The target is a DUF222 domain-containing protein from Rhodococcus.

Target sequence: MFVGDPRYLSGLSNDDIVEVLQRLETALRTATAVGHRLIVETTERMIPGRLGCRSTGDFLIGTPRISAADAARRVTGAKKTGTWHSLDGEQVDPQLPATAAAQRAGAIGPDHEAAVARVMRKVPYGAGFGESTVAEKILADAACSVTPEEVTKLGAHLLTYLHPDGDLPDEKERRRRRGLRIGKHGTDLMTPISGLLNPDTRALLEPILAKLARPGMNNPDDPDR

Starting binder: MKKKFKDEEDEEEIEKLFEHFEKFLAAFRKARKKIASGDDKDEIKELLKDFKEKLKELVKKSKSGNPKVKLILAVIKFFAKEFYKKFFR

Folding the sequences together gives this model.
């Protein structure tokens, strides 16, 4: 029950101690997933700006008083594994959906998520969407059973099957080749958009951009949704 | 994705492969939990050996050129060879 009490620990078997350690780790990992959900909610409600902060990262430093490095990790984790909403208010699947599911289950830690994300950034431009989805699912499933370092090794092997020559392209070149890209969030959560658009895609985006130029469009509580 | 992923047979094969992978991972987690027991290690070794043999049969029977299937099989074989050997030594 209360495993912090030394008397309770002295009465447990070795197997019980191992099980308690594992259950504690799962709970800590589940709390990380809840934290990401709160960061998504905080960001989408524009709470940091309403409180005078320049970014969600600065809000995290000032309010729960975590380190700048920890704030950056949490914001990045929420970006990669969080469930966000589109301009139309519809849910958008996480960038790493299998990883997000493992994280919600408490099966992986933040270092596992980071290792998967690092491998997925290296997936080549020519890989199909289905291959990218399968690669992420493999890494996320494995991450539930191995260390983050072992995820990295598995990922390196996996990448050799996705690259025609086994070479890993420069990360900037990969991003450029993928066409339209939503850039990295800074701690201010302002996102640059860059890339190459074909004429049909550009035509689809222009009405959306005109919509975003309207007053009040940045208000998450817009009643005309 | 320019080309639609094919028919129920490809999807079914991929799902079966993930099921085998998940069973292997469960056995691996169990082995890690019981590192100190030699008898448990022998049981897990036999389970993993049987799983590896089933994978070899699936590779022989598979004539699919589906890159997803090839990727899954290659990774499972690497995992079984590299991580199992390293973990139990």
């Amino acid at each position: 029950m209360f495993v912090g009490d030394p008397r309770y620990l002295s009465g447990l078997s070795n197997d019980d101690i191992v099980e308690v350690l594992q259950r504690l780790e799962t709970a800590l990992r589940t709390a990380t997933a809840v934290g990401h959900r709160l960061i998504v909610e905080t960001t989408e409600r524009m709470i940091p700006g309403r409180l005078g902060c320049r970014s969600t990262g600065d809000f995290l430093i000032g309010t729960p008083r975590i380190s700048a490095a920890d704030a950056a990790r949490r914001v990045t984790g929420a970006k990669k594994t969080g469930t966000w909403h589109s301009l139309d208010g519809e849910q958008v699947d996480p960038q790493l959906p299998a990883t997000a599911a493992a994280q919600r289950a408490g099966a992986i830690g933040p270092d596992h998520e980071a290792a998967v994300a690092r491998v997925m950034r290296k997936v080549p431009y020519g890989a199909g969407f289905g291959e990218s989805t399968v690669a992420e699912k493999i890494l996320a499933d494995a991450a539930c059973s191995v260390t983050p370092e072992e995820v990295t090794k598995l990922g390196a092997h996996l990448l050799t099957y996705l690259h025609p020559d086994g070479d890993l392209p420069d990360e900037k070149e990969r991003r450029r080749r993928r066409g339209l890209r939503i850039g990295k969030h800074g701690t201010d959560l302002m996102t640059p958009i860059s890339g190459l658009l074909n004429p049909d895609t550009r035509a689809l985006l222009e009405p959306i951009l005109a919509k975003l130029a309207r007053p009040g469009m940045n208000n998450p509580d817009d009643p005309d949704r | 994705m320019k080309k639609k992923f094919k028919d129920e047979e490809d999807e079914e094969e991929i799902e079966k492969l993930f099921e085998h992978f998940e069973k292997f991972l469960a056995a691996f987690r169990k082995a890690r939990k019981k590192i100190a027991s030699g008898d448990d290690k022998d049981e897990i070794k036999e389970l993993l050996k049987d799983f590896k043999e089933k994978l070899k049969e699936l590779v022989k029977k598979s004539k699919s050129g589906n890159p997803k299937v090839k990727l899954i099989l290659a990774v499972i074989k690497f995992f079984a060879k590299e991580f199992y050997k390293k973990f139990f030594r």

Every structure and every change in binding you will meet here is computed, not measured.

## Round 1: Ser37 and Ala80

We begin with leucine in place of both Ser37 and Ala80 of the binder. If I had to sum up the prediction in a word, it'd be better, and by a lot. In the first helix, Ser37 has no lasting contact, whereas Leu37 reaches the target's Val18, a natural hydrophobic partner. Position 80, in the third helix, stays out of contact. I suspect Leu37, but the replacements come together. Both go into our template, the best design so far.

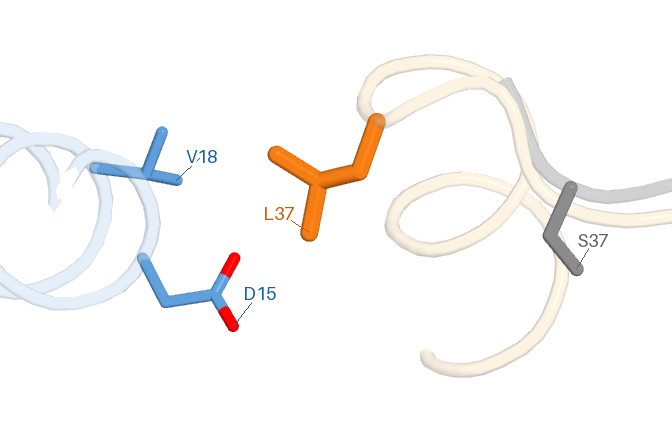
Leucine in place of Ser37 near the target's Asp15 and Val18, with the old binder overlaid on the new pose: old side chain gray, new one orange, target residues blue. Only one of the repeated predictions is pictured each time, with dashes for its possible hydrogen bonds; only those that persist from model to model count as bonds in the text.

## Round 2: Ala74 and Phe78

With tyrosine in place of Ala74 and aspartate in place of Phe78, predicted binding weakens. Tyr74, like the alanine, rests against the target's Tyr161. Asp78 hydrogen-bonds to that tyrosine, but gives up the phenylalanine's contacts with the target's Lys153, Leu154 and His157. A small charged group is probably a poor substitute for that ring. We keep the template.

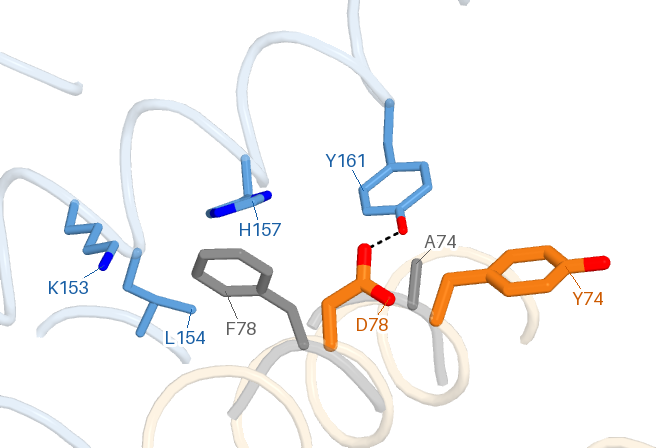
Tyrosine in place of Ala74 and aspartate in place of Phe78, with the target's Lys153, Leu154, His157 and Tyr161.

## Round 3: Lys68

Modeling suggests that, with arginine in place of Lys68, the binder gains a great deal of affinity. Either side chain lies along the target's Gly130, Glu131 and Val134, so the local contacts don't explain the gain. Perhaps arginine's broad, flat tip covers this surface better. Farther along, the binder's Phe83 picks up the target's Lys153 and Leu154. Arg68 joins the template.

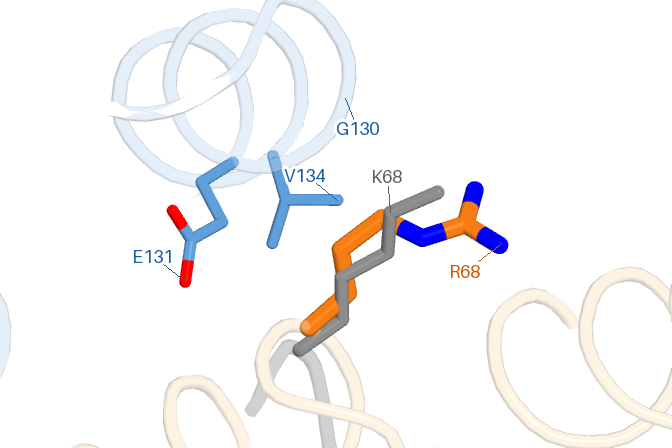
Arginine in place of Lys68, with the target's Gly130, Glu131 and Val134.

## Round 4: Phe21 and Arg68

Carrying proline in place of Phe21 and lysine in place of Arg68, the binder is predicted to interact far more weakly than the template. It cannot be placed reliably on the target. Proline removes a ring that touches the target's Ile138 and probably distorts the first helix, while lysine undoes the previous gain.

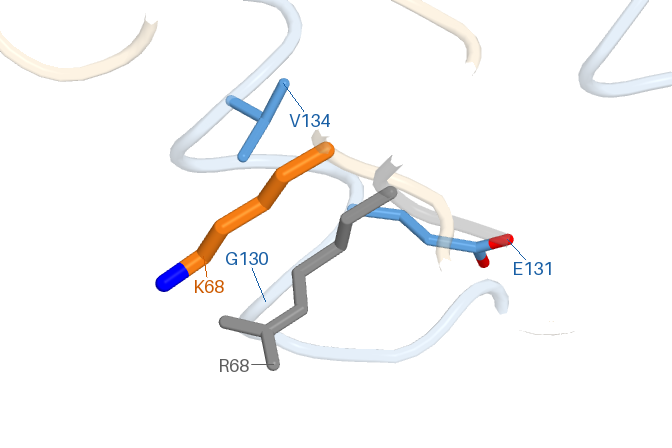
Lysine in place of Arg68, overlaid on the template's pose beside the target's Gly130, Glu131 and Val134.

## Round 5: Arg32 and Ile72

The variant with leucine in place of Arg32 and arginine in place of Ile72 is modeled as a severely compromised binder, with no trustworthy docking. Leucine cannot make Arg32's salt bridge to the target's Glu150, and arginine brings a charge where Ile72 meets the target's hydrophobic Ile138. Either could be responsible.

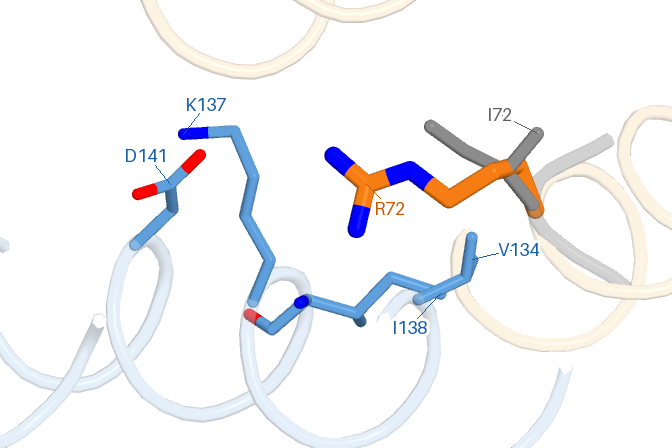
Arginine in place of Ile72, overlaid on the template's pose beside the target's Val134, Lys137, Ile138 and Asp141.

## Round 6: Arg29 and Ala74

Lysine in place of Arg29, with glutamate in place of Ala74, is one to drop: predicted binding is far worse. Lys29 still touches the target's Ser145, but without arginine's hydrogen bond. Glu74 sets a charge against the target's Tyr161, which may add to the cost.

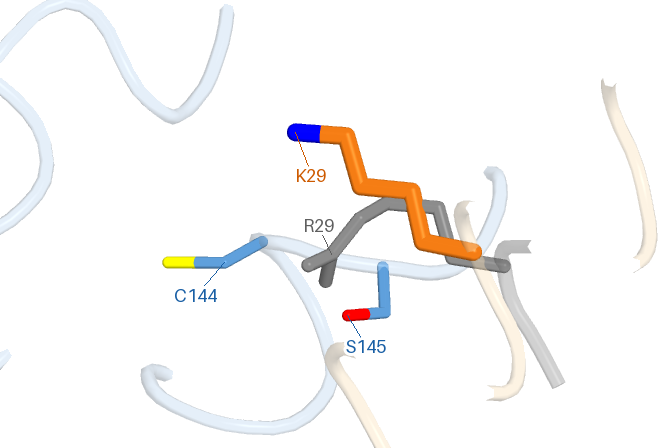
Lysine in place of Arg29, with the target's Cys144 and Ser145.

## Round 7: Arg29 and Glu82

Now take histidine in place of Arg29 and arginine in place of Glu82. The prediction, in a word, is worse, and greatly so. The shorter histidine only grazes the target's Gln22 and Ser145, and the hydrogen bond is gone. Arg82 turns a negative charge positive beside the target's Lys153, inviting repulsion.

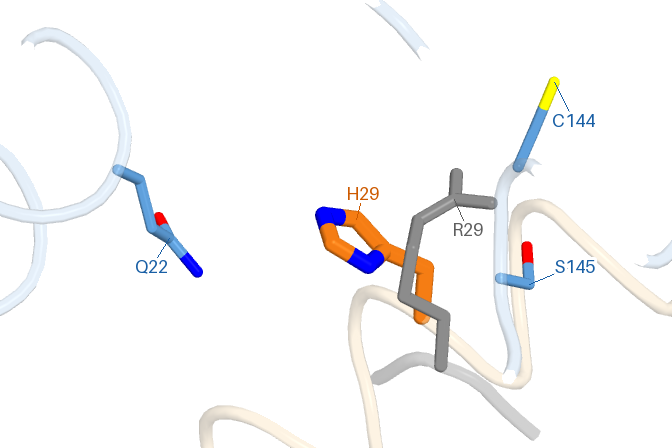
Histidine in place of Arg29, with the target's Gln22, Cys144 and Ser145.

## Round 8: Arg32

With asparagine in place of Arg32, predicted binding weakens sharply, and here a single replacement is responsible. Short and neutral, asparagine loses the salt bridge to the target's Glu150 and finds no other partner. The binder's Leu25 also slips off the target's Ala142 and Ser145, so the bridge may help seat this helix.

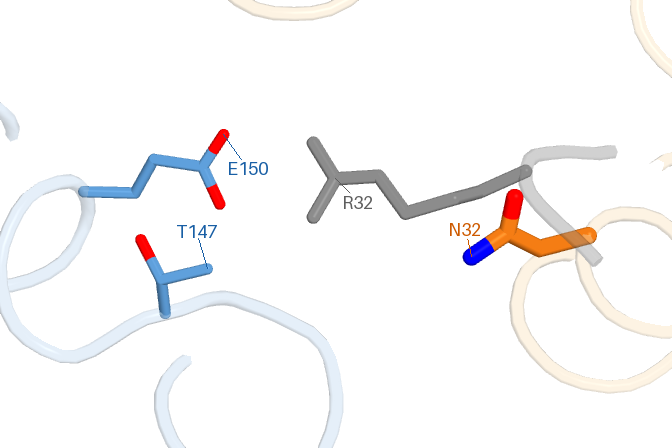
Asparagine in place of Arg32, with the target's Thr147 and Glu150.

## Round 9: Phe21 and Leu25

Modeling suggests that, with glutamate in place of Phe21 and arginine in place of Leu25, the binder loses much of its affinity. No dependable arrangement of the complex emerges. In the template, Phe21 meets the target's Ile138, and Leu25 covers its Asp141, Ala142 and Ser145. Burying charges where these greasy side chains sit is probably costly.

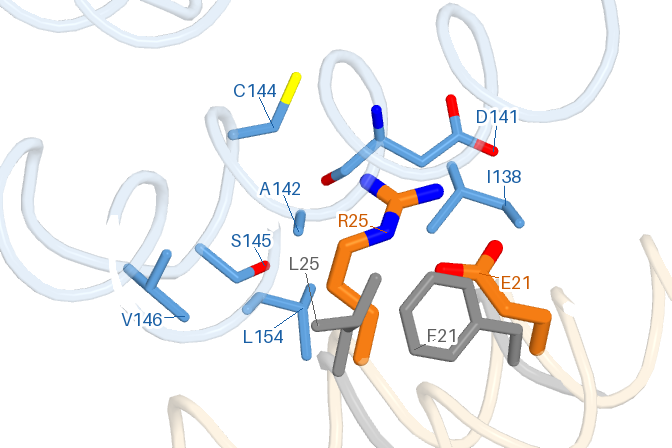
Glutamate in place of Phe21 and arginine in place of Leu25, overlaid on the template's pose near the target's Ile138, Asp141, Ala142 and Ser145.

## Round 10: Ala74 and Glu82

Carrying asparagine in place of Ala74 and arginine in place of Glu82, the binder forms a much weaker predicted interaction than the template. Asn74 keeps contact with the target's Tyr161, while Arg82 again crowds the like charge of its Lys153. That repulsion is a recurring suspect, though never tested alone.

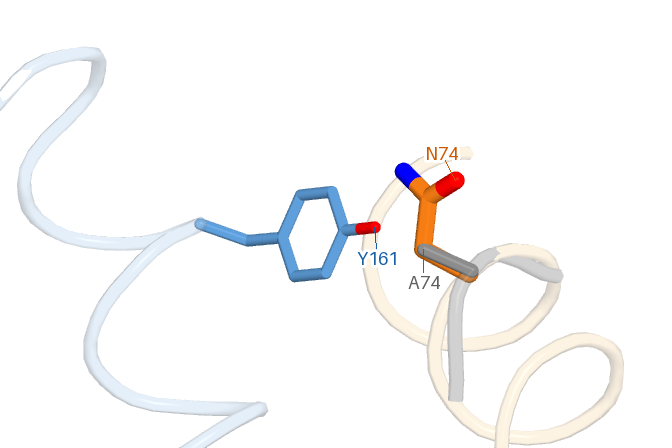
Asparagine in place of Ala74, with the target's Tyr161.

## Round 11: Leu25 and Pro67

The variant with methionine in place of Leu25 and valine in place of Pro67 behaves, in the model, as a far poorer binder. Met25 keeps the target's Ala142 and Ser145, adding a backbone hydrogen bond to the serine, but leaves Asp141. Val67 touches the target's Glu131, as proline does. The larger clue may be the binder's Phe83, which loses the target's Val146, Lys153 and Leu154.

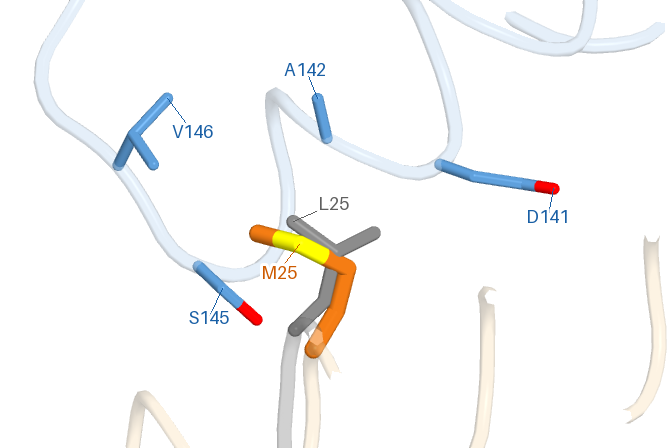
Methionine in place of Leu25, with the target's Asp141, Ala142, Ser145 and Val146.

## Round 12: Phe79

Leucine in place of Phe79 is another to drop, with far worse predicted binding. Both side chains merely brush the target's Val146 and Leu154, but the binder's Val75 and Phe83 now lose contacts. My inference is that the larger ring supports its neighbors on the third helix.

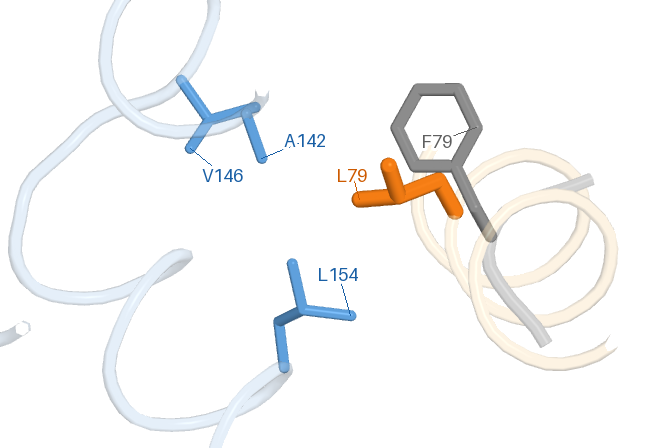
Leucine in place of Phe79, with the target's Ala142, Val146 and Leu154.

## Round 13: Glu22 and Ile72

If I had to sum up arginine in place of Glu22 with leucine in place of Ile72, the predicted verdict would be neutral. Glu22 sits near the target's like-charged Asp141. Arg22 forms a salt bridge there, but now faces the target's positive Lys137, so the effects may cancel. Leu72 preserves the hydrophobic contact with the target's Ile138. The template stays.

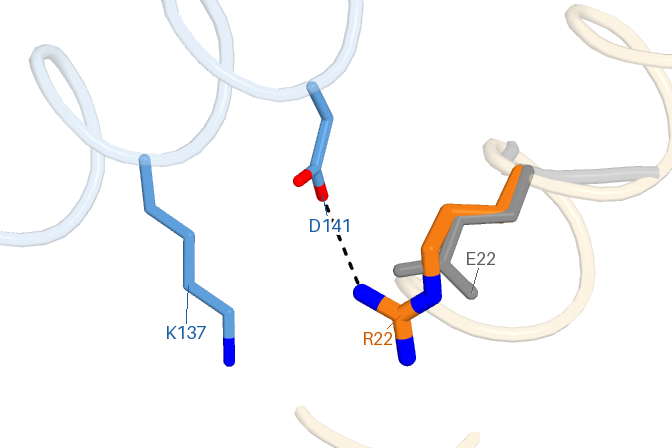
Arginine in place of Glu22, with the target's Lys137 and Asp141.

## Round 14: Arg32

With serine in place of Arg32, predicted binding falls steeply. As with asparagine, the bridge to the target's Glu150 disappears and the binder's Leu25 loses the target's Ala142 and Ser145. Polarity alone seems insufficient: this position appears to need reach and positive charge.

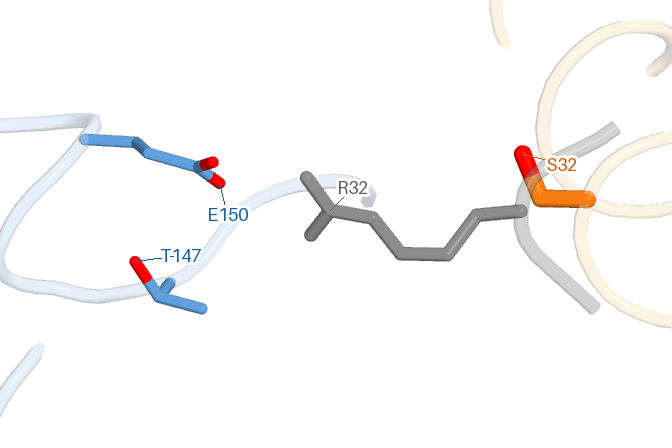
Serine in place of Arg32, with the target's Thr147 and Glu150.

## Round 15: Pro67 and Ala74

Modeling suggests that, with leucine in place of Pro67 and glycine in place of Ala74, the binder gains affinity. Leu67 keeps the contact with the target's Glu131, while Gly74 only skims its His157 and Tyr161. Elsewhere, the binder's Arg32 adds a hydrogen bond to the backbone of the target's Ser145, and its Lys33 reaches the target's Gln22. The binder may be settling differently, but neither replacement can take sole credit. Both enter the template.

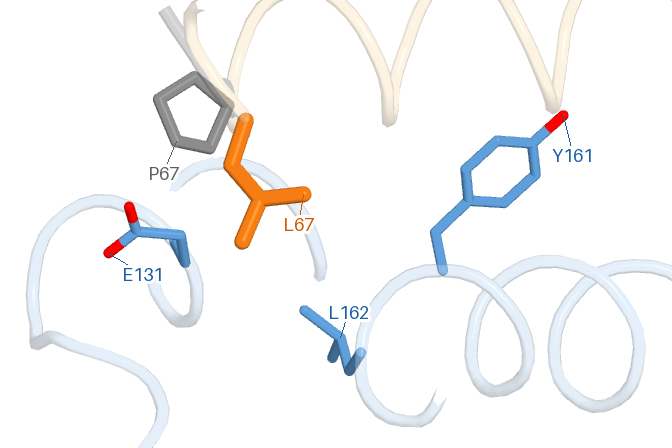
Leucine in place of Pro67, with the target's Glu131, Tyr161 and Leu162.

## Round 16: Arg29

Carrying only lysine in place of Arg29, the binder makes a weaker predicted interaction than the new template. Both residues touch the target's Ser145, but the binder's Arg32 loses its hydrogen bond to that serine's backbone. Arginine's shape seems to matter here beyond its charge.

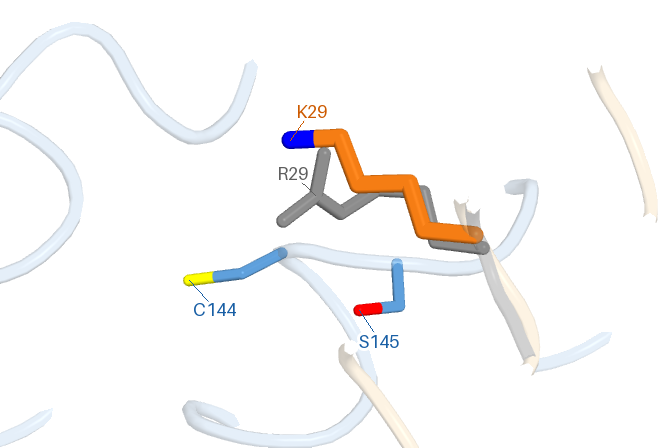
Lysine in place of Arg29, beside the target's Cys144 and Ser145.

## Round 17: Arg68 and Phe83

The variant with leucine in place of Arg68 and arginine in place of Phe83 is predicted to be a badly compromised binder. Leu68 still covers the target's Gly130, Glu131 and Val134. Arg83 forms a salt bridge with the target's Glu150, but abandons the ring's contacts with Lys153 and Leu154. The new bridge apparently cannot offset what the two replacements take away.

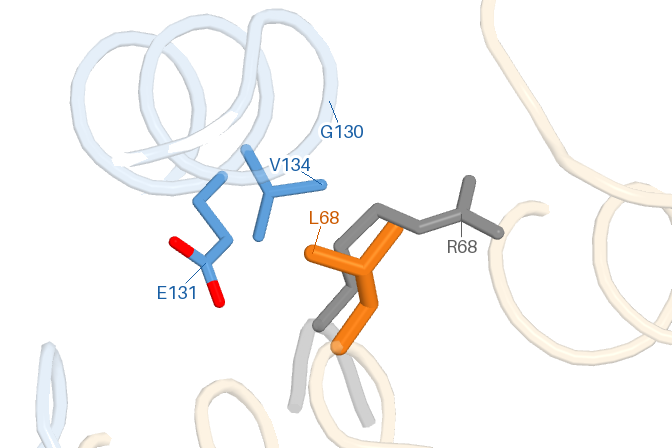
Leucine in place of Arg68, with the target's Gly130, Glu131 and Val134.

## Round 18: Asn66

Alanine in place of Asn66 is one to drop, since it is predicted to bind worse. Neither residue holds on to the target from this loop, so direct contacts offer no explanation. Asparagine may help shape the start of the third helix, and the binder's Lys33 does lose the target's Gln22.

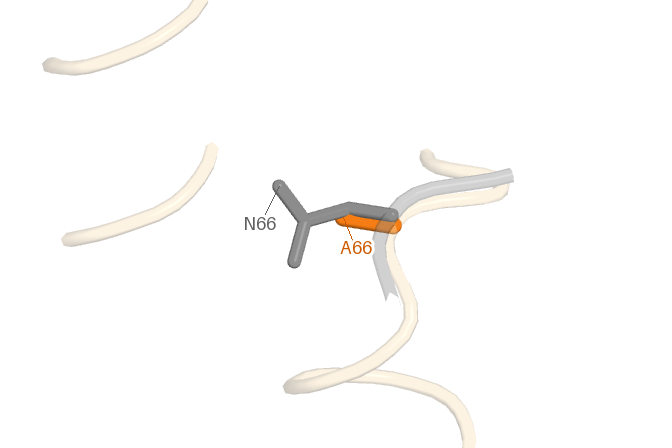
Alanine in place of Asn66, with no target residue close enough to draw.

## What the target wants

The best design is the template from round 15, with Leu37, Leu67, Arg68, Gly74 and Leu80. It is predicted to bind far better than the start, through a confidently modeled interface.

Final binder: MKKKFKDEEDEEEIEKLFEHFEKFLAAFRKARKKIALGDDKDEIKELLKDFKEKLKELVKKSKSGNLRVKLILGVIKFFLKEFYKKFFR

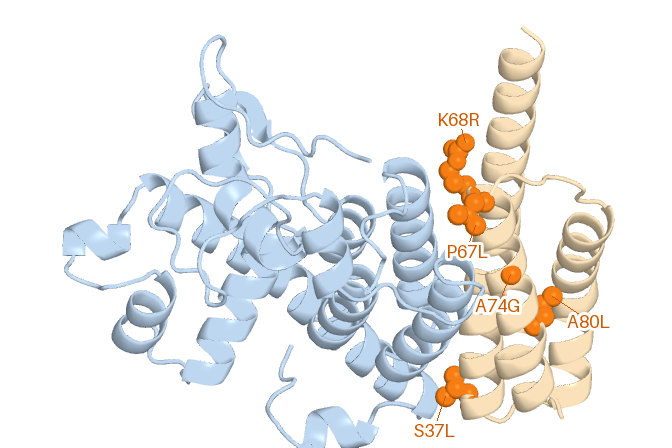
The final complex, with the target pale blue, the binder pale orange and the side chains that differ from the start as orange spheres.

The predictions favor a hydrophobic face across the binder's first and third helices. Phe18, Leu25, Leu71, Ile72 and Val75 cover the target surface around Val134, Ile138, Ala142 and Leu158, and Leu37 extends to its Val18. The binder's rings at 78, 79 and 83 gather around the target's Leu154, and even leucine falls short at 79.

They also favor arginine at three binder positions: 32 for the target's Glu150, 29 against its Ser145, and 68 along its Gly130, Glu131 and Val134. Keep the binder's loop residue Asn66 too.

The remaining cautions come from paired replacements and are less certain. In the binder, avoid charges at 21, 25, 72, 78 and 83, proline at 21, larger side chains at 74, and a positive residue at 82 facing the target's Lys153.